A surface rich in alanine offers a binder few large side chains to grip. The site considered here, on adenylyl-sulfate kinase from Cellulomonas, combines such a helical face with a neighboring strand and several charged residues, so a nanobody must fit shallow nonpolar patches while accommodating the polar groups around them.

Target sequence: MHDVHSTSGSRPALVVLGGLPGSGKTTLARGVARALRAVHVRVDTVEQAVLHSSLGVPAVAEAGYAAAMGVAADNLRLGLDVVADSVNPVAASQDGWRWVGAESGARVVEILVVCTDPVAHRGRVEGREADIPGHVQPTWEGVATTELDAWASAAVLDTAGATPEESVAAALALVARER

Starting nanobody (VHH) sequence: EVQLVESGGGLVQPGGSLRLSCAASGFTPDDYVEYWVRQAPGKGLEWVATIINDGRTTYYVDSVKGRFTISRDNAKKSLYLQMNSLRAEDTAVYYCARIDLDPDLEVLSVSPNTYRGQGTLVTVSS

All structures and changes in binding described here were predicted by computation, and none was measured. Each variant was compared with the baseline, the best design up to that point. Numbering is sequential along each chain rather than by an antibody scheme, and residues belong to the nanobody unless assigned to the target.

## V107Y

Val107, in the third binding loop (CDR3), rested against target Val156. Its substitution by tyrosine was predicted to leave binding about the same and was not retained. The tyrosine added packing and a hydrogen bond to target Asp158, but neighboring Leu108 lost contact with target Leu157, possibly offsetting the gain.

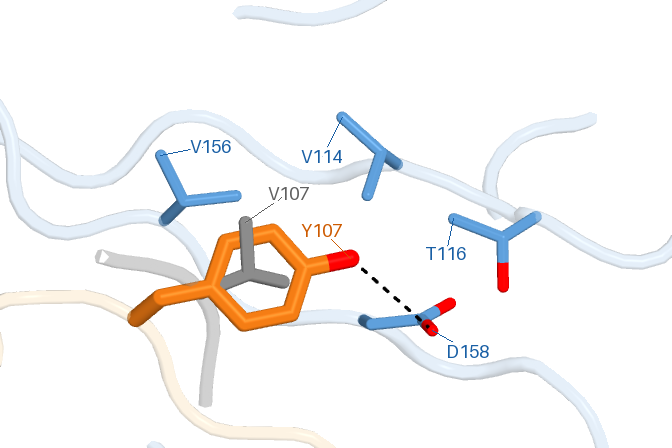
V107Y is shown with the old side chain in gray, the new in orange, and target Val114, Thr116, Val156 and Asp158 in blue. These views use one predicted model apiece and draw its polar contacts as dashes; the discussion ignores those that don't recur across predictions.

## L108K

Leu108 in CDR3 formed backbone hydrogen bonds with target Val156 and Asp158 and lay against target Leu157. Lysine here was strongly disfavored by the calculation. The complex could not be modelled reliably, so a penalty for placing charge against a nonpolar patch is only an inference.

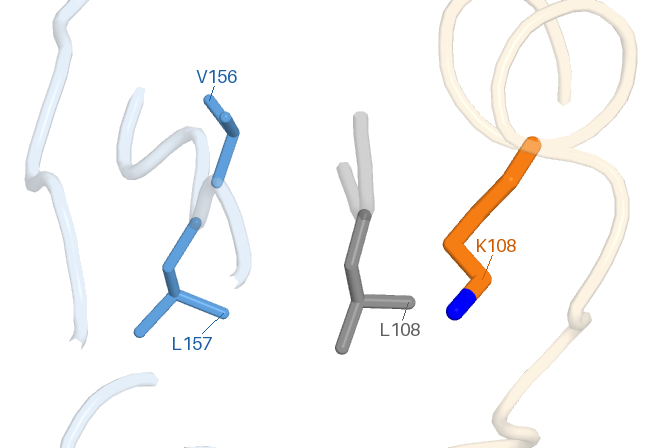
L108K is superimposed on the baseline pose, beside target Val156 and Leu157.

## I52V

Ile52 in CDR2 contacted target Ala173 and Ala176. Shortening it to valine was predicted to be harmless but of no benefit, and isoleucine stayed. Valine reached only target Ala176, suggesting that the other contact was dispensable.

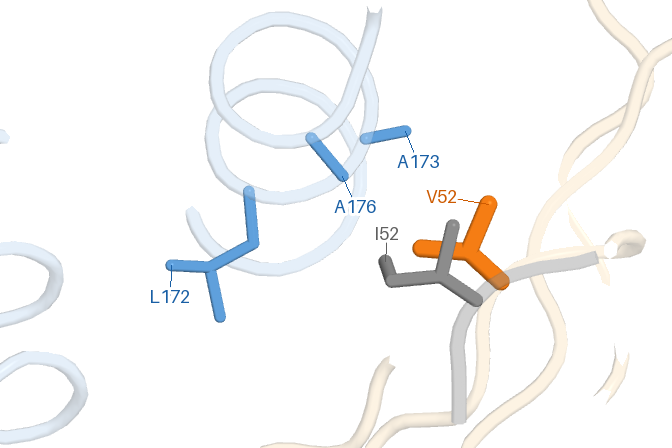
I52V is shown with target Leu172, Ala173 and Ala176.

## R56D/E106D

Arg56 in CDR2 had no persistent target contact, and Glu106 in CDR3 only grazed target Val156. Changing both to aspartate had a neutral predicted effect, and the baseline stood. Neither aspartate engaged the target further, which may explain why even a charge reversal was tolerated, although Ile52 lost contact with target Ala173.

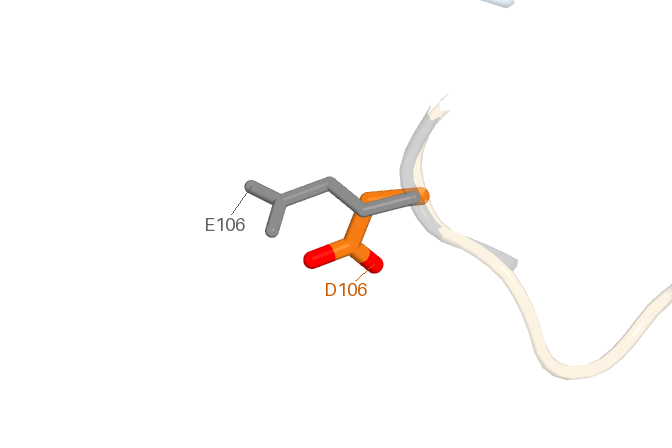
E106D is shown, with no target residue near enough to draw.

## P29S/L108R

Serine replaced Pro29, a CDR1 residue without a stable target contact, and arginine replaced Leu108, which lay along target residues Val156 to Asp158. The variant was predicted to bind far worse and yielded no dependable binding geometry. The resemblance to L108K points to the arginine, although P29S was not tested alone.

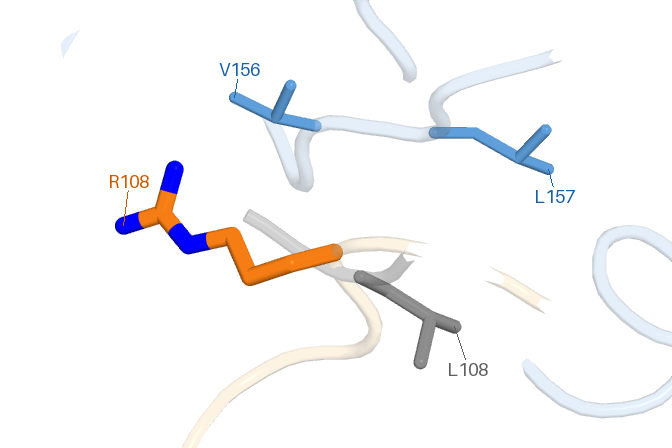
L108R is shown with target Val156 and Leu157.

## T58D

Thr58 in CDR2 made no lasting contact with the target. The calculation was indifferent to aspartate here, and threonine was kept. The new carboxylate found no regular partner either, consistent with a position outside the working interface.

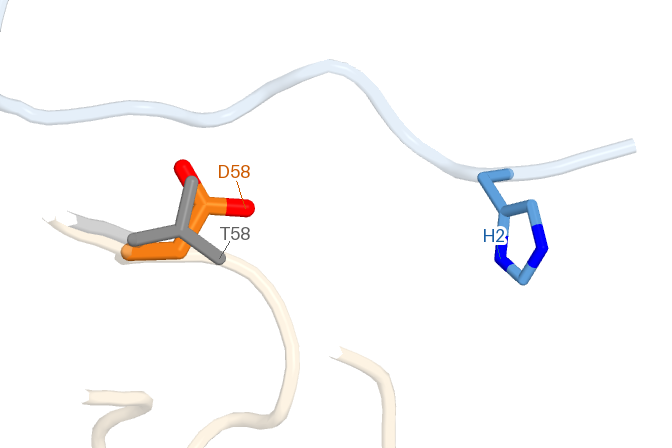
T58D is shown with target His2.

## S111A

Ser111 in CDR3 sat against target loop residues Gly161 and Ala162, hydrogen bonding to the glycine backbone. Alanine was predicted to strengthen binding, and S111A entered the baseline. Both packing contacts survived without the hydrogen bond. A hydroxyl must shed water to enter an interface, and this one's bond may not have repaid that cost.

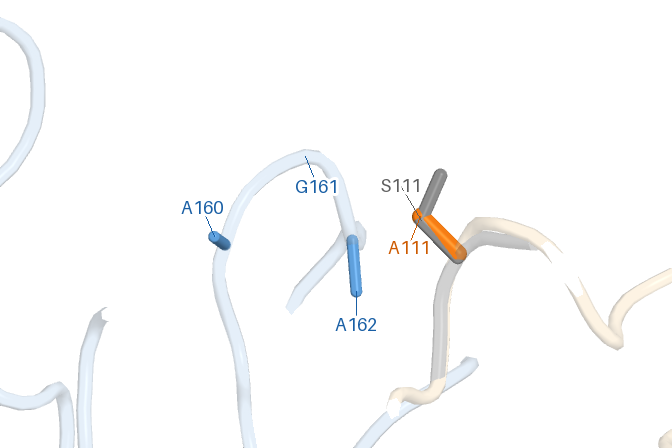
S111A is shown with target Ala160, Gly161 and Ala162.

## Y35D

Tyr35 in CDR1 lay against target Glu166 and Ala169. The predicted effect of aspartate was negative. The shorter side chain only brushed target Ala169, so the penalty probably reflected lost aromatic packing, perhaps compounded by repulsion from the target's nearby glutamates.

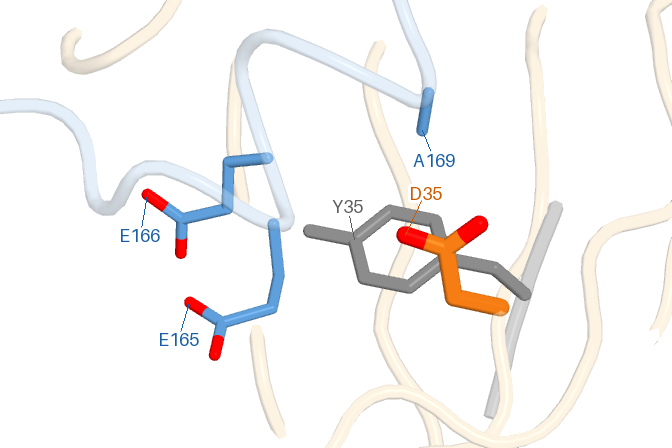
Y35D is shown with target Glu165, Glu166 and Ala169.

## I99L

Ile99 in CDR3 touched target Glu166, Ala169 and Ala170. Its isomer leucine was favored by the calculation and carried forward with S111A. Leu99 contacted only target Ala170, while Leu108 shifted from target Leu157 to Leu174 and Ser109 lost its hydrogen bond to target Asp158. Different branching may have let the loop settle more comfortably, but the contacts alone do not explain the gain.

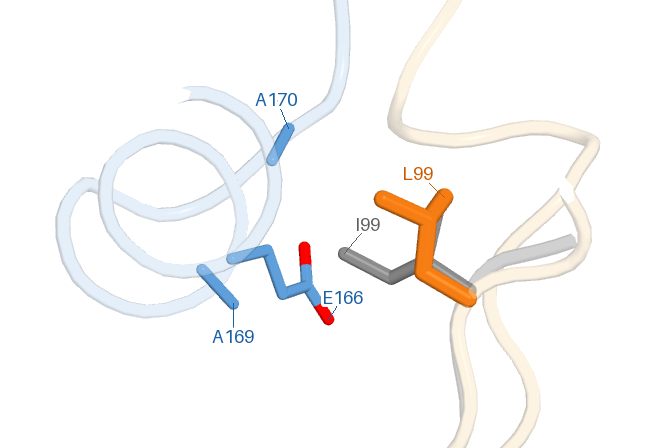
I99L is shown with target Glu166, Ala169 and Ala170.

## E106G

Glu106 in CDR3 made only marginal contact with target Val156. Glycine was predicted to weaken binding. The marginal contact persisted, but Leu108 parted from target Leu174 and Tyr59 from target Ala35. Since aspartate had been tolerated here, glycine's flexibility may have loosened the loop.

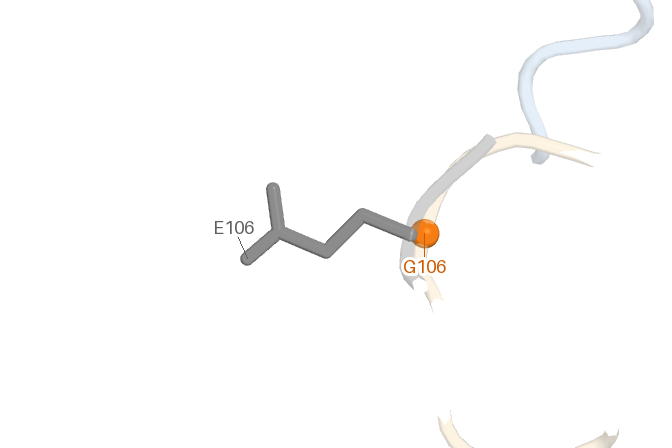
E106G is shown, with no target residue within drawing distance.

## I52F

Phenylalanine replaced Ile52, which faced target Ala173 and Ala176, and the variant was predicted to bind worse. The ring kept both contacts, and the framework gained others, including Trp47 with target Leu172, but Tyr59 lost target Ala35. The added bulk may have shifted the nanobody on the helix, giving more contacts but a poorer fit.

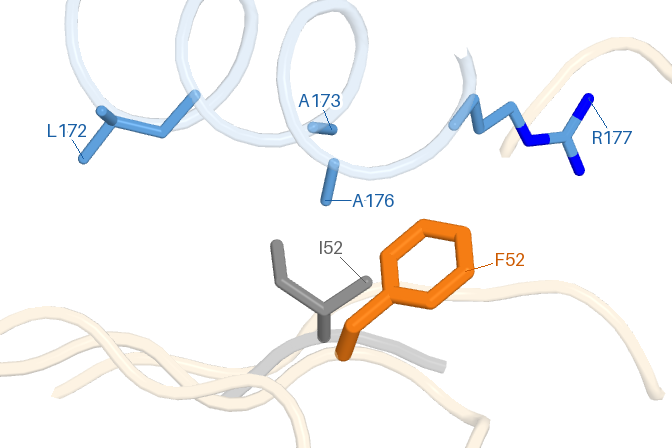
I52F is shown with target Leu172, Ala173, Ala176 and Arg177.

## V33L/L108Q

Val33 in CDR1 touched target Ala173, while Leu108 paired with the target strand and now contacted target Ala170 and Leu174. Changing them to leucine and glutamine, respectively, was predicted to be very harmful. Leu33 kept its contact, but Gln108 lost the backbone hydrogen bonds and merely skimmed target Asp158. Tyr35 and Tyr59 also lost packing. Disrupted strand pairing seems the likelier cause, although this variant did not separate the substitutions.

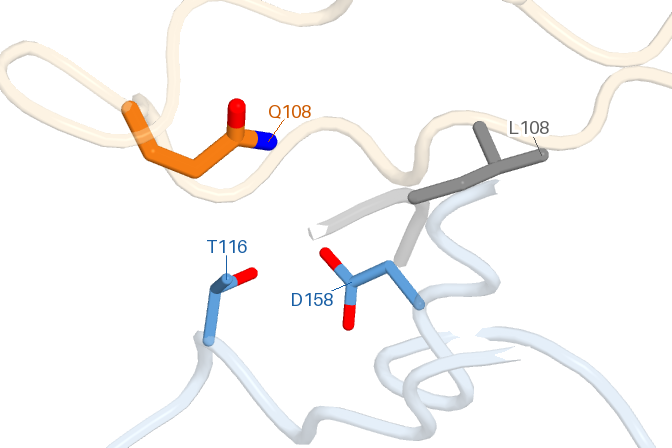
L108Q is shown near target Thr116 and Asp158, with the old binder superimposed on the new pose.

## Y59D/V110D

Tyr59 in CDR2 contacted target Ala35, Leu36 and Leu172. Val110 in CDR3 nestled among target Leu157, Ala162, Glu166 and Ser167, with a backbone hydrogen bond to target Asp158. Aspartate at both positions was predicted to weaken binding greatly. The nanobody adopted a different pose, with Asp59 against target Ala176 and Asp110 disengaged. Burying charge was probably costly at either or both positions.

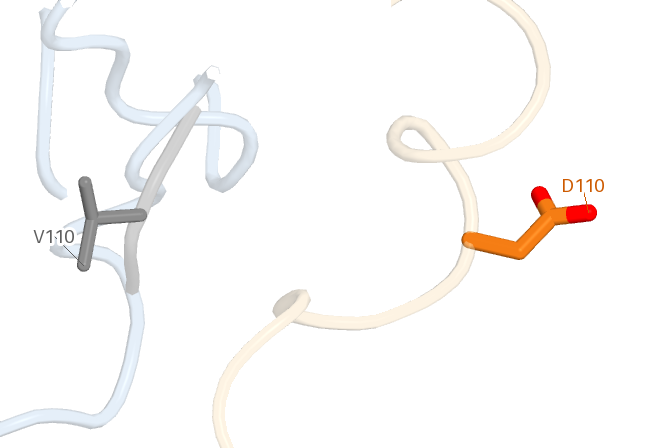
V110D is shown with the old binder superimposed on the new pose and no target residue close enough to draw.

## I52W

Ile52, beside target Ala173 and Ala176, was enlarged to tryptophan. The calculation strongly disfavored this variant. The indole kept both contacts and reached target Arg177, but Tyr35 lost target Glu166 and Leu108 lost target Leu174. With valine tolerated and phenylalanine disfavored, the trend suggests limited room at this position.

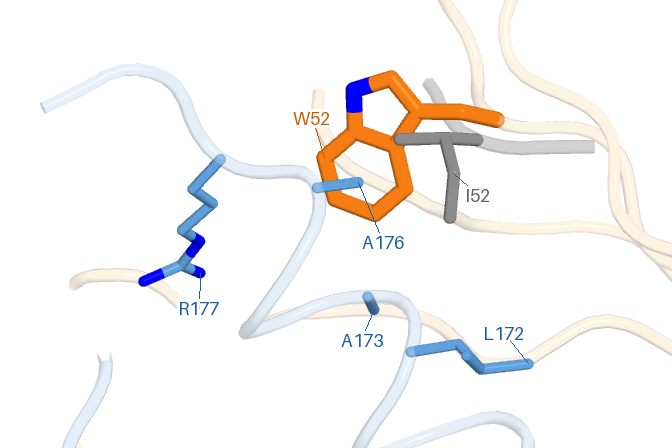
I52W is shown with target Leu172, Ala173, Ala176 and Arg177.

## D102P/V107Y

In CDR3, proline replaced Asp102, which had no consistent target contact, and tyrosine replaced Val107, which touched target Val156. The pair was predicted to be helpful and joined S111A and I99L in the baseline. Pro102 stayed free of the target, while Tyr107 spanned target Val156 and Asp158. Leu101 and Leu105 gained contacts with target Ala173 and Leu174, respectively, and Glu106 formed a backbone hydrogen bond with target Val156. Because V107Y alone had been neutral on an earlier baseline, proline may have preorganized the loop, alone or in concert with the tyrosine.

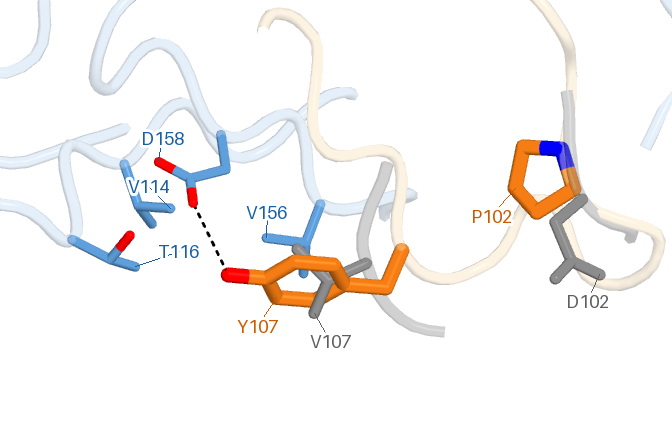
D102P/V107Y is shown with target Val114, Thr116, Val156 and Asp158.

## L108Q

In this baseline, Leu108 touched target Ala170 and retained its backbone bonds to target Val156 and Asp158. Glutamine alone had a strongly negative predicted effect, and no trustworthy pose emerged. Even an uncharged polar residue was thus poorly tolerated, suggesting that the strand pairing depends on a nonpolar side chain.

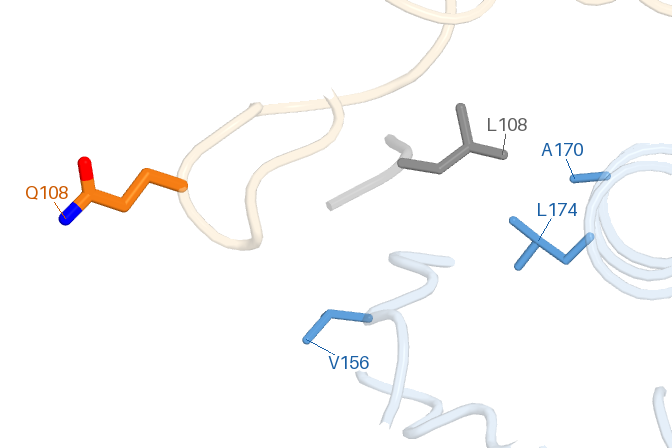
L108Q is overlaid on the baseline pose, with target Val156, Ala170 and Leu174.

## L108F

Leu108, with the same strand pairing and contact to target Ala170, was changed to phenylalanine. The variant was predicted to bind worse, though less severely than with polar residues. The ring preserved those interactions and reached target Leu174, but Val110 lost a contact with target Ala170, possibly through crowding.

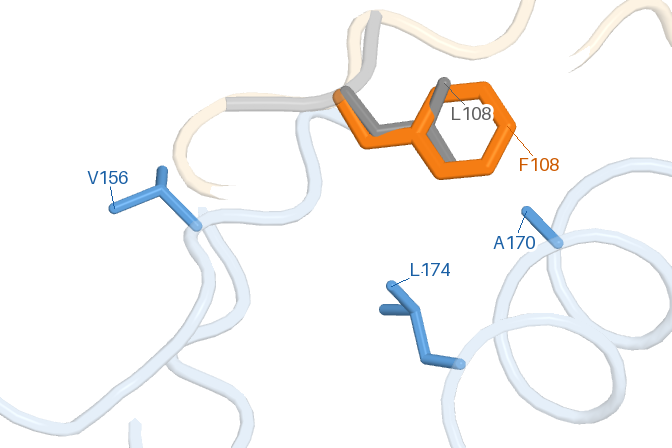
L108F is shown with target Val156, Ala170 and Leu174.

## A111L

Ala111 fitted against target Gly161 and Ala162. Leucine was disfavored by the calculation, and alanine remained. Leu111 touched only the glycine, although Leu108 regained target Leu157. This target loop appears to suit a small side chain that allows close approach.

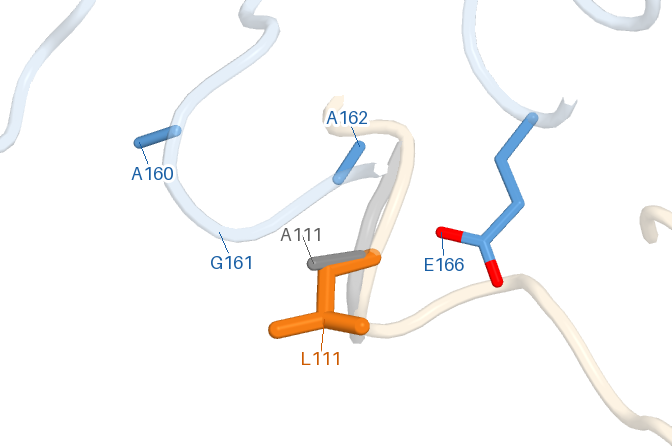
A111L is shown with target Ala160, Gly161, Ala162 and Glu166.

## Final design and site preferences

The best design carried I99L/D102P/V107Y/S111A. It was predicted to bind far better than the starting nanobody, and its interface was modelled with confidence.

Final sequence: EVQLVESGGGLVQPGGSLRLSCAASGFTPDDYVEYWVRQAPGKGLEWVATIINDGRTTYYVDSVKGRFTISRDNAKKSLYLQMNSLRAEDTAVYYCARLDLPPDLEYLSVAPNTYRGQGTLVTVSS

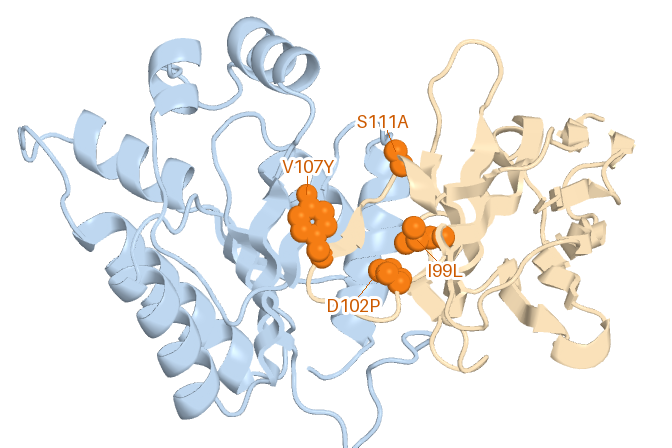
The final complex is shown with the target in pale blue, the nanobody in pale orange, and side chains that differ from the start as orange spheres.

The predictions favor a CDR3 that pairs its backbone with target Val156 and Asp158, through nanobody residues 106, 108 and 110, and supports that pairing with nonpolar side chains of fitting size. Leucine was preferred at 108 and 99, and alanine at 111, while Pro102 and Tyr107 were favored together. Against the target helices, the calculation preferred tyrosine to aspartate at 35 and a compact aliphatic residue at 52. Tyr59 and Val110 also appear to supply important packing, although they were only replaced jointly.

The substitutions to avoid, by these predictions, are polar or charged residues at 108, aromatic rings at 52 or 108, a bulky residue at 111, glycine at 106, and aspartate in place of the packing residues. Close nonpolar fit around the paired strand appears to matter more at this site than extra bulk or side-chain hydrogen bonds.